The target is 4-hydroxybenzoyl-CoA thioesterase from an Acidobacteriota bacterium.

Target sequence: MTDDFYRVNVRVHWADTDAAGVVWFGNFLRFFEEAEDELFRALGRTRMELIEDFGILMPRAEASCRFRSPARAEEVLEIGIAVESITDRRIAYKFEARERDTRRLVCEGAYRVACVSQKTFKATEFPAKLRGLFKRMDELVTAQRQDKSERGAGWA

Starting minibinder: MTEEERAVAAEAKRLLRFAVRRGSDFADPEGVEPTVREVGNFTIADFEFPFGSTFRFTKSIDPETGDVILSVRYDADSED

All structures and binding outcomes here are computed predictions, with no experiment behind them.

## Mutant 1

Is changing the binder's arginine 22 to tyrosine going to weaken binding?

No, predicted binding is about equal, and the starting design remains the reference. In the binder's first helix, Arg22 forms a salt bridge with target Glu33 but sits near target Arg30, another positive charge. Tyrosine simply rests against that glutamate, so losing an attraction and a repulsion together may even out.

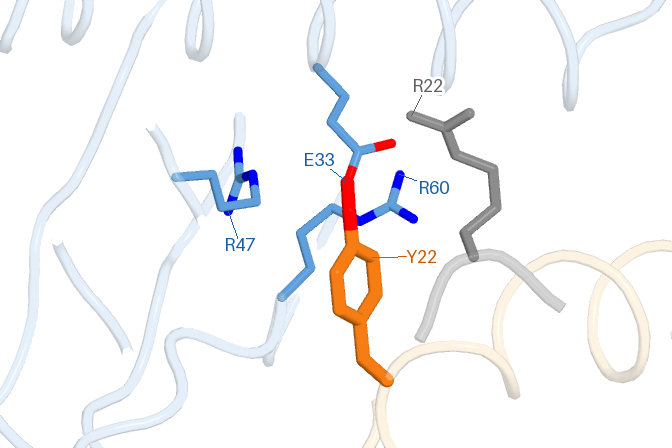
Arginine 22 (gray, overlaid on the new pose) to tyrosine (orange), with target Glu33, Arg47 and Arg60 (blue). Only one of the repeated predictions is pictured each time, with dashes for its possible hydrogen bonds; the text counts only contacts that most of the models share.

## Mutant 2

What does valine 72 to tyrosine do to affinity?

It raises predicted affinity, and this mutant becomes the reference. Position 72 lies in the binder's fourth strand, which pairs with a target strand. Tyrosine keeps valine's backbone hydrogen bond and packing with target Ala63, reaches target Leu29, Ala61 and Glu62, and hydrogen-bonds to the backbone of target Arg60. It probably fills room that valine leaves empty.

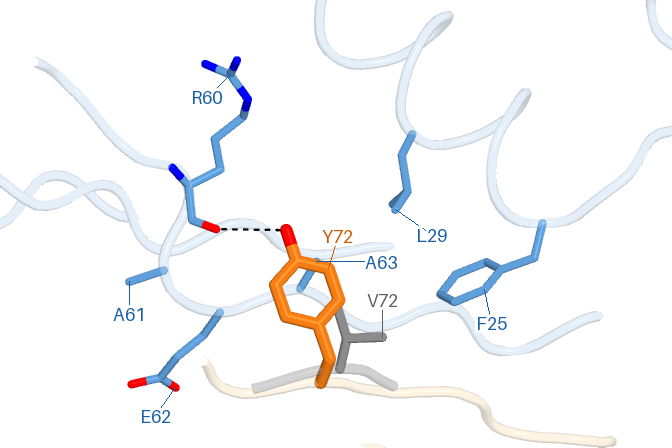
Valine 72 to tyrosine, with target Leu29 and Arg60 through Ala63.

## Mutant 3

Would you keep or drop a mutant with phenylalanine 51 to aspartate, leucine 70 to tyrosine and tyrosine 74 to phenylalanine?

Drop it; predicted binding suffers. On the pairing strand, position 70 still meets target Phe25, Cys65 and Phe67, and position 74 keeps its backbone bond to target Ala61. Loop position 51 has no lasting contact either way, so the contacts leave the decline unexplained.

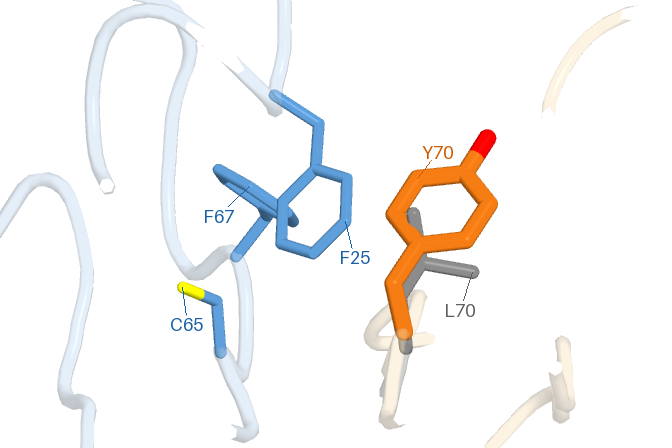
Leucine 70 to tyrosine, with target Phe25, Cys65 and Phe67.

## Mutant 4

Suppose arginine 22 to tyrosine, aspartate 25 to isoleucine and valine 68 to aspartate are present. Is this a poorer binder?

No, it is modelled as about as good, and the reference stands. The binder loses its salt bridge to target Glu33 and a hydrogen bond to target Trp24, while its Phe26 gains packing against target Leu57 and Pro59, perhaps in compensation. Binder Asp68 preserves the backbone bond to target Phe67.

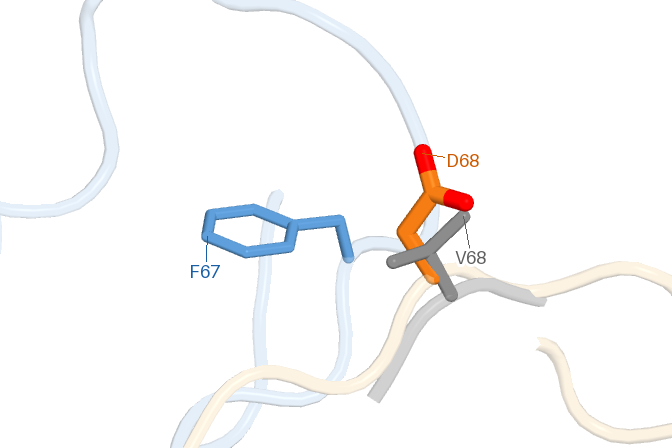
Valine 68 to aspartate, with target Phe67.

## Mutant 5

With arginine 22 to tryptophan, threonine 65 to tryptophan and tyrosine 72 to lysine, does the binder become less sticky?

Yes, it is predicted to be far less sticky, and no reliable bound structure emerges. Lysine would put a charge where binder Tyr72 meets the target's nonpolar Leu29 and Ala63. That is plausibly costly, though either tryptophan could contribute.

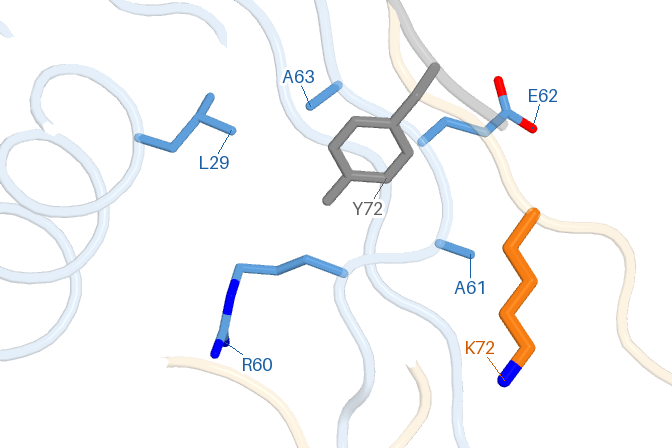
Tyrosine 72 to lysine, overlaid on the earlier pose, with target Leu29 and Arg60 through Ala63.

## Mutant 6

Is a mutant with phenylalanine 18 to methionine, aspartate 25 to valine and tyrosine 72 to leucine going to bind worse?

No, computed binding is about equal, so the reference stays. Binder Leu72 retains only the backbone bond to target Ala63, and position 25 lets go of target Leu57. In the helix, Met18 keeps contact with target Trp24 and Gly26 and adds Leu29, possibly covering for the missing tyrosine.

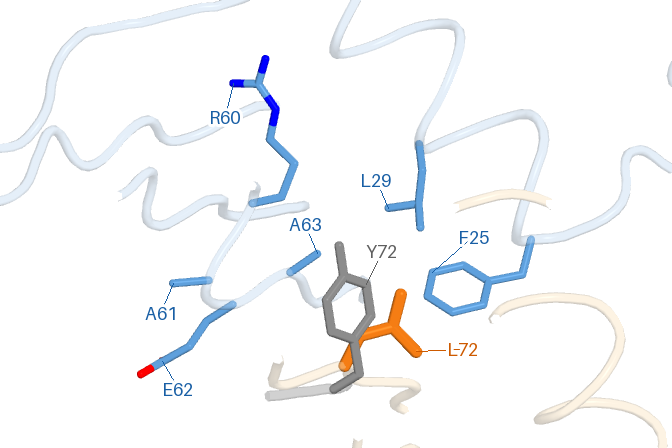
Tyrosine 72 to leucine, with target Phe25, Leu29 and Ala63.

## Mutant 7

What do arginine 14 to valine, valine 68 to proline and arginine 73 to glycine do to affinity?

They lower predicted affinity sharply, leaving the binder's placement uncertain. In the reference, these positions meet target Trp24, Phe67 and Glu62 respectively. Proline lacks a backbone hydrogen-bond donor, and glycine adds flexibility while removing a salt bridge, so together they may disrupt the pairing strand.

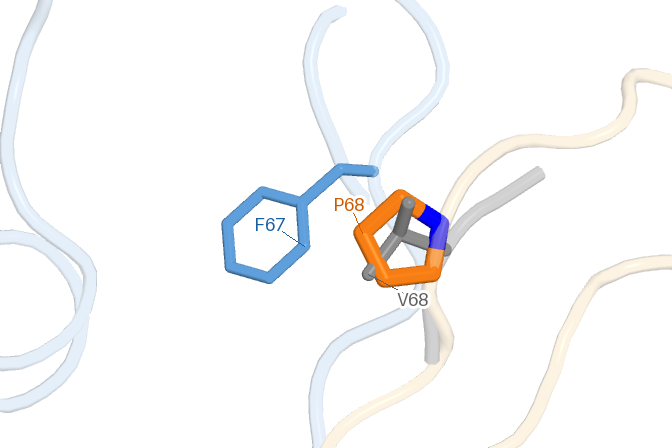
Valine 68 to proline, overlaid on the earlier pose, with target Phe67.

## Mutant 8

Would you keep or drop arginine 14 to lysine, valine 36 to aspartate and phenylalanine 57 to tyrosine?

Drop them; predicted binding suffers badly, with no trustworthy complex to inspect. In the reference, Arg14 lies against target Trp24 and Phe57 against target Phe25. Binder Val36, in the first strand, has no regular target partner, but a charge there might unsettle the fold. No single edit can be blamed.

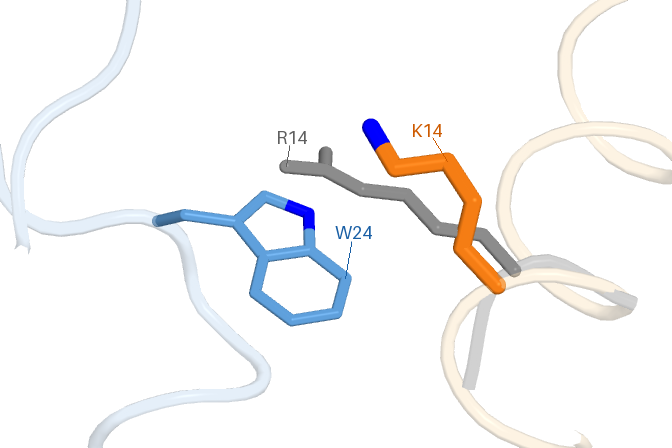
Arginine 14 to lysine, with target Trp24.

## Mutant 9

Suppose the binder carries glutamate 11 to valine, isoleucine 69 to tyrosine and serine 71 to leucine. Is it a poorer binder?

Yes, a far poorer one by prediction. Binder Val11 cannot make glutamate's hydrogen bond to target Trp24. The larger strand residues spread beyond target Ser64 and Arg66 to Glu62 and Cys65, yet binder Tyr72 loses its bond to target Arg60. The extra packing may not repay the lost hydrogen bonds.

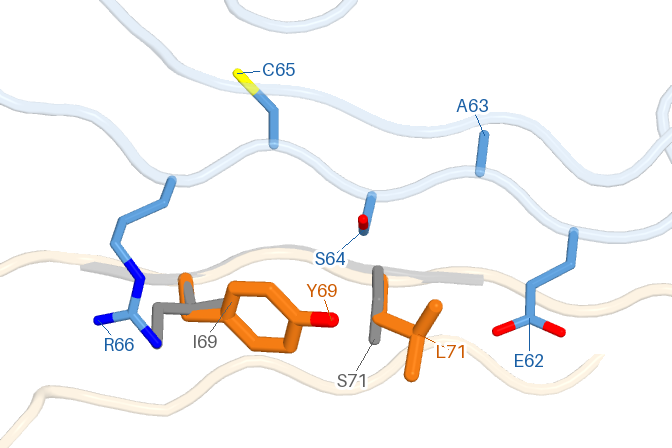
Isoleucine 69 to tyrosine and serine 71 to leucine, with target Glu62 through Arg66.

## Mutant 10

With threonine 65 to glycine, does the binder become less sticky?

Yes, far less in the model. This loop threonine only grazes target Arg66, so losing that contact explains little. Elsewhere, binder Phe18 moves from target Trp24 and Gly26 to Leu29 and Arg30, suggesting that a looser loop alters how the binder sits.

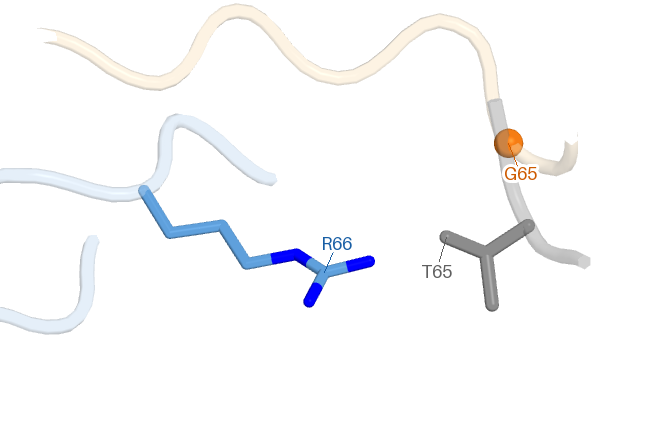
Threonine 65 to glycine, with target Arg66.

## Mutant 11

Is a mutant with arginine 14 to valine, arginine 22 to lysine and valine 68 to isoleucine going to bind worse?

Yes, it is expected to bind worse. Position 68 keeps its bond to target Phe67, but the binder shifts, and its Lys22 meets target Met48 instead of Glu33. Binder Val14 still touches target Trp24, while binder Glu11, Leu15 and Phe18 all release it, a likely cost.

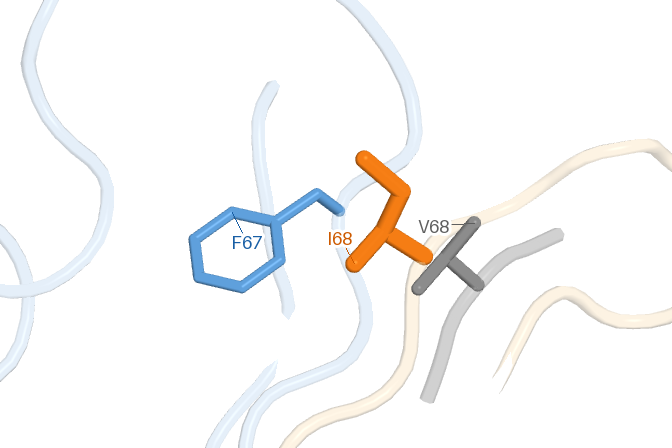
Valine 68 to isoleucine, with target Phe67.

## Mutant 12

What does tyrosine 72 to asparagine do to affinity?

It lowers predicted affinity. The backbone bond to target Ala63 survives, but the ring's packing and the hydrogen bond to target Arg60 vanish. Asparagine appears too short and polar for this space.

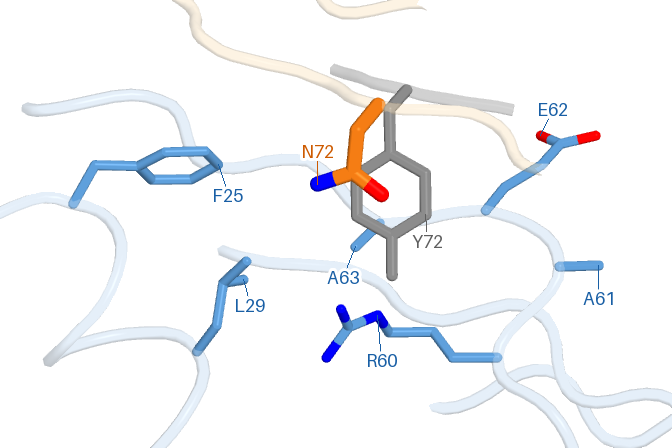
Tyrosine 72 to asparagine, with target Leu29 and Arg60 through Ala63.

## Mutant 13

Would you keep or drop arginine 22 to asparagine?

Either would do; predicted binding hardly shifts, and the reference keeps arginine. Asparagine gives up both target Glu33 and Arg30, again suggesting that arginine's attraction and repulsion roughly cancel.

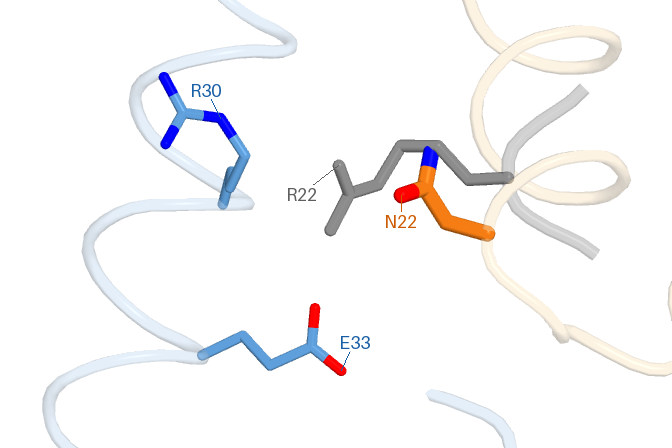
Arginine 22 to asparagine, with target Arg30 and Glu33.

## Mutant 14

Suppose arginine 22 to methionine, phenylalanine 26 to methionine and aspartate 67 to threonine are present. Is this a poorer binder?

Yes, it is computed to be far poorer. Threonine forfeits aspartate's salt bridges to target Arg66 and Arg68, and binder Asp62 loses its own bridge to the former. Binder Met22 moves to target Pro59, while binder Met26 finds no stable partner. The lost charge pairing is a plausible cause, though not tested alone.

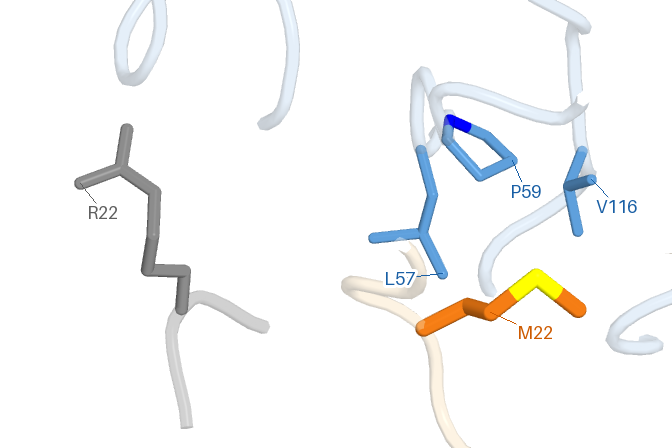
Arginine 22 to methionine, old binder overlaid on the new pose, with target Leu57, Pro59 and Val116.

## Mutant 15

With phenylalanine 57 to leucine, aspartate 62 to glutamate and valine 68 to glutamate, does the binder become less sticky?

Yes, it is predicted to be less sticky. Binder Glu62 preserves the salt bridge to target Arg66, and binder Glu68 the backbone bond to target Phe67. In the third strand, however, leucine loses phenylalanine's contact with target Phe25, which may account for part of the decline.

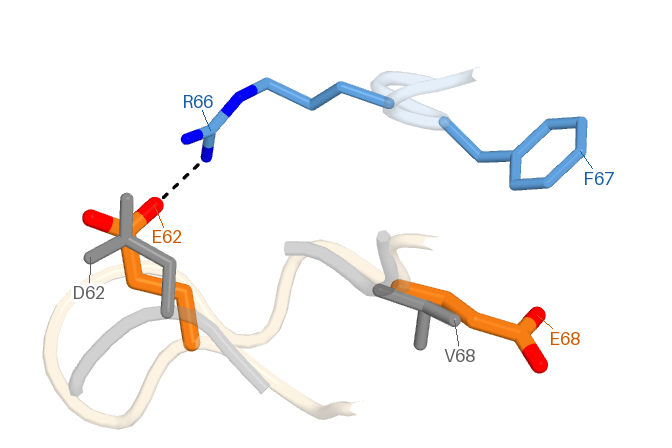
Valine 68 and aspartate 62 to glutamate, with target Arg66 and Phe67.

## Mutant 16

Is a mutant with serine 24 to tyrosine, aspartate 25 to glutamine and phenylalanine 42 to serine going to bind worse?

No, it is predicted to bind better and becomes the reference. Where serine has no lasting contact, binder Tyr24 nestles against target Glu33 and Arg60 and hydrogen-bonds to both. Binder Gln25 also bonds to that arginine's backbone, and binder Phe26 settles onto the target's hydrophobic Leu57, Pro59 and Val116. Position 42 stays off the interface, so the gain probably comes from this loop.

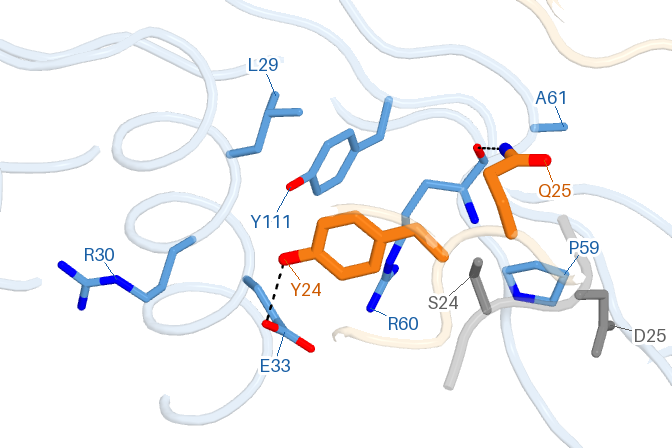
Serine 24 to tyrosine and aspartate 25 to glutamine, old binder overlaid on the new pose, with target Glu33, Pro59 and Arg60.

## Mutant 17

What do glutamine 25 to isoleucine, glutamate 79 to leucine and aspartate 80 to asparagine do to affinity?

They raise predicted affinity, and all three enter the reference. Position 25 loses its bond to target Arg60, but the binder's previously unengaged tail now docks. Its Leu79 covers target Pro59, Ala61 and Ala114, its Leu79 backbone and Asn80 bond to target Arg90, and its Ser78 pairs with target Ala123. Leucine likely suits this nonpolar patch better than glutamate, though no edit is isolated.

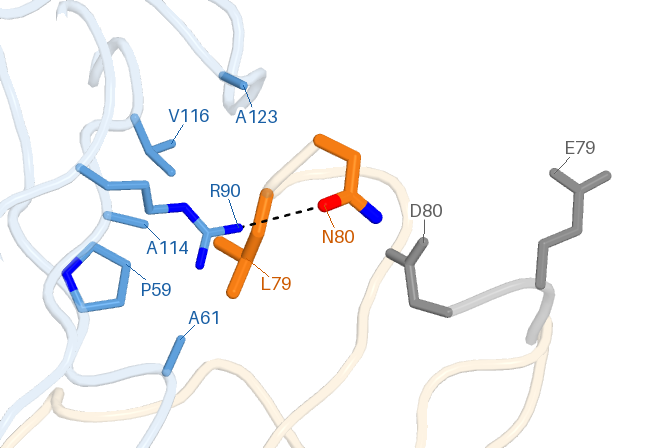
Glutamate 79 to leucine and aspartate 80 to asparagine, old binder overlaid on the new pose, with target Pro59, Ala61, Arg90 and Ala114.

## What the target wants

Mutant 17 is the best design, with a confident modelled interface and far better predicted binding than the start. It carries Tyr24, Ile25, Ser42, Tyr72, Leu79 and Asn80.

Final sequence: MTEEERAVAAEAKRLLRFAVRRGYIFADPEGVEPTVREVGNSTIADFEFPFGSTFRFTKSIDPETGDVILSYRYDADSLN

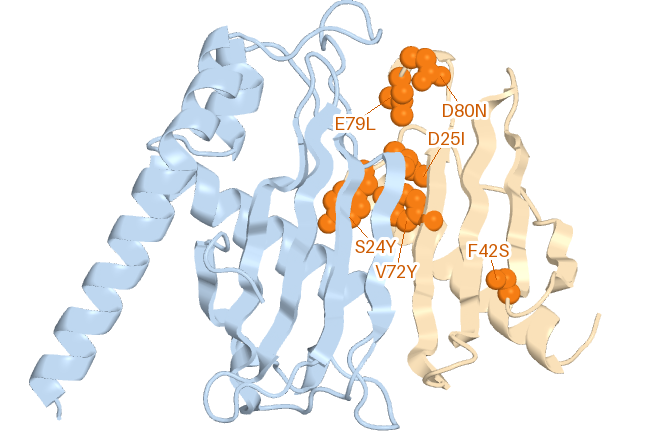
The final complex, with the target pale blue, the binder pale orange and side chains that differ from the start as orange spheres.

The predictions favor a binder strand, residues 68 to 74, paired with target Ala61 through Phe67, with tyrosine at 72 for both packing and hydrogen bonding. Around target Trp24 and Phe25, they favor a hydrogen-bonding Glu11 and hydrophobic side chains at binder positions 15, 18, 57 and 70. Acidic residues at binder positions 62 and 67 complement target Arg66 and Arg68. The binder's aromatic Tyr24 and Phe26, nonpolar Leu79 and polar Asn80 extend the interface, while position 22 tolerates tyrosine or asparagine.

The predictions disfavor small side chains at binder position 72 and glycine at 65. Less certainly, because the edits come in groups, they also disfavor lysine at 72, proline or glycine in the pairing strand, losing the charge at 67 and loosening the helix's hold on target Trp24.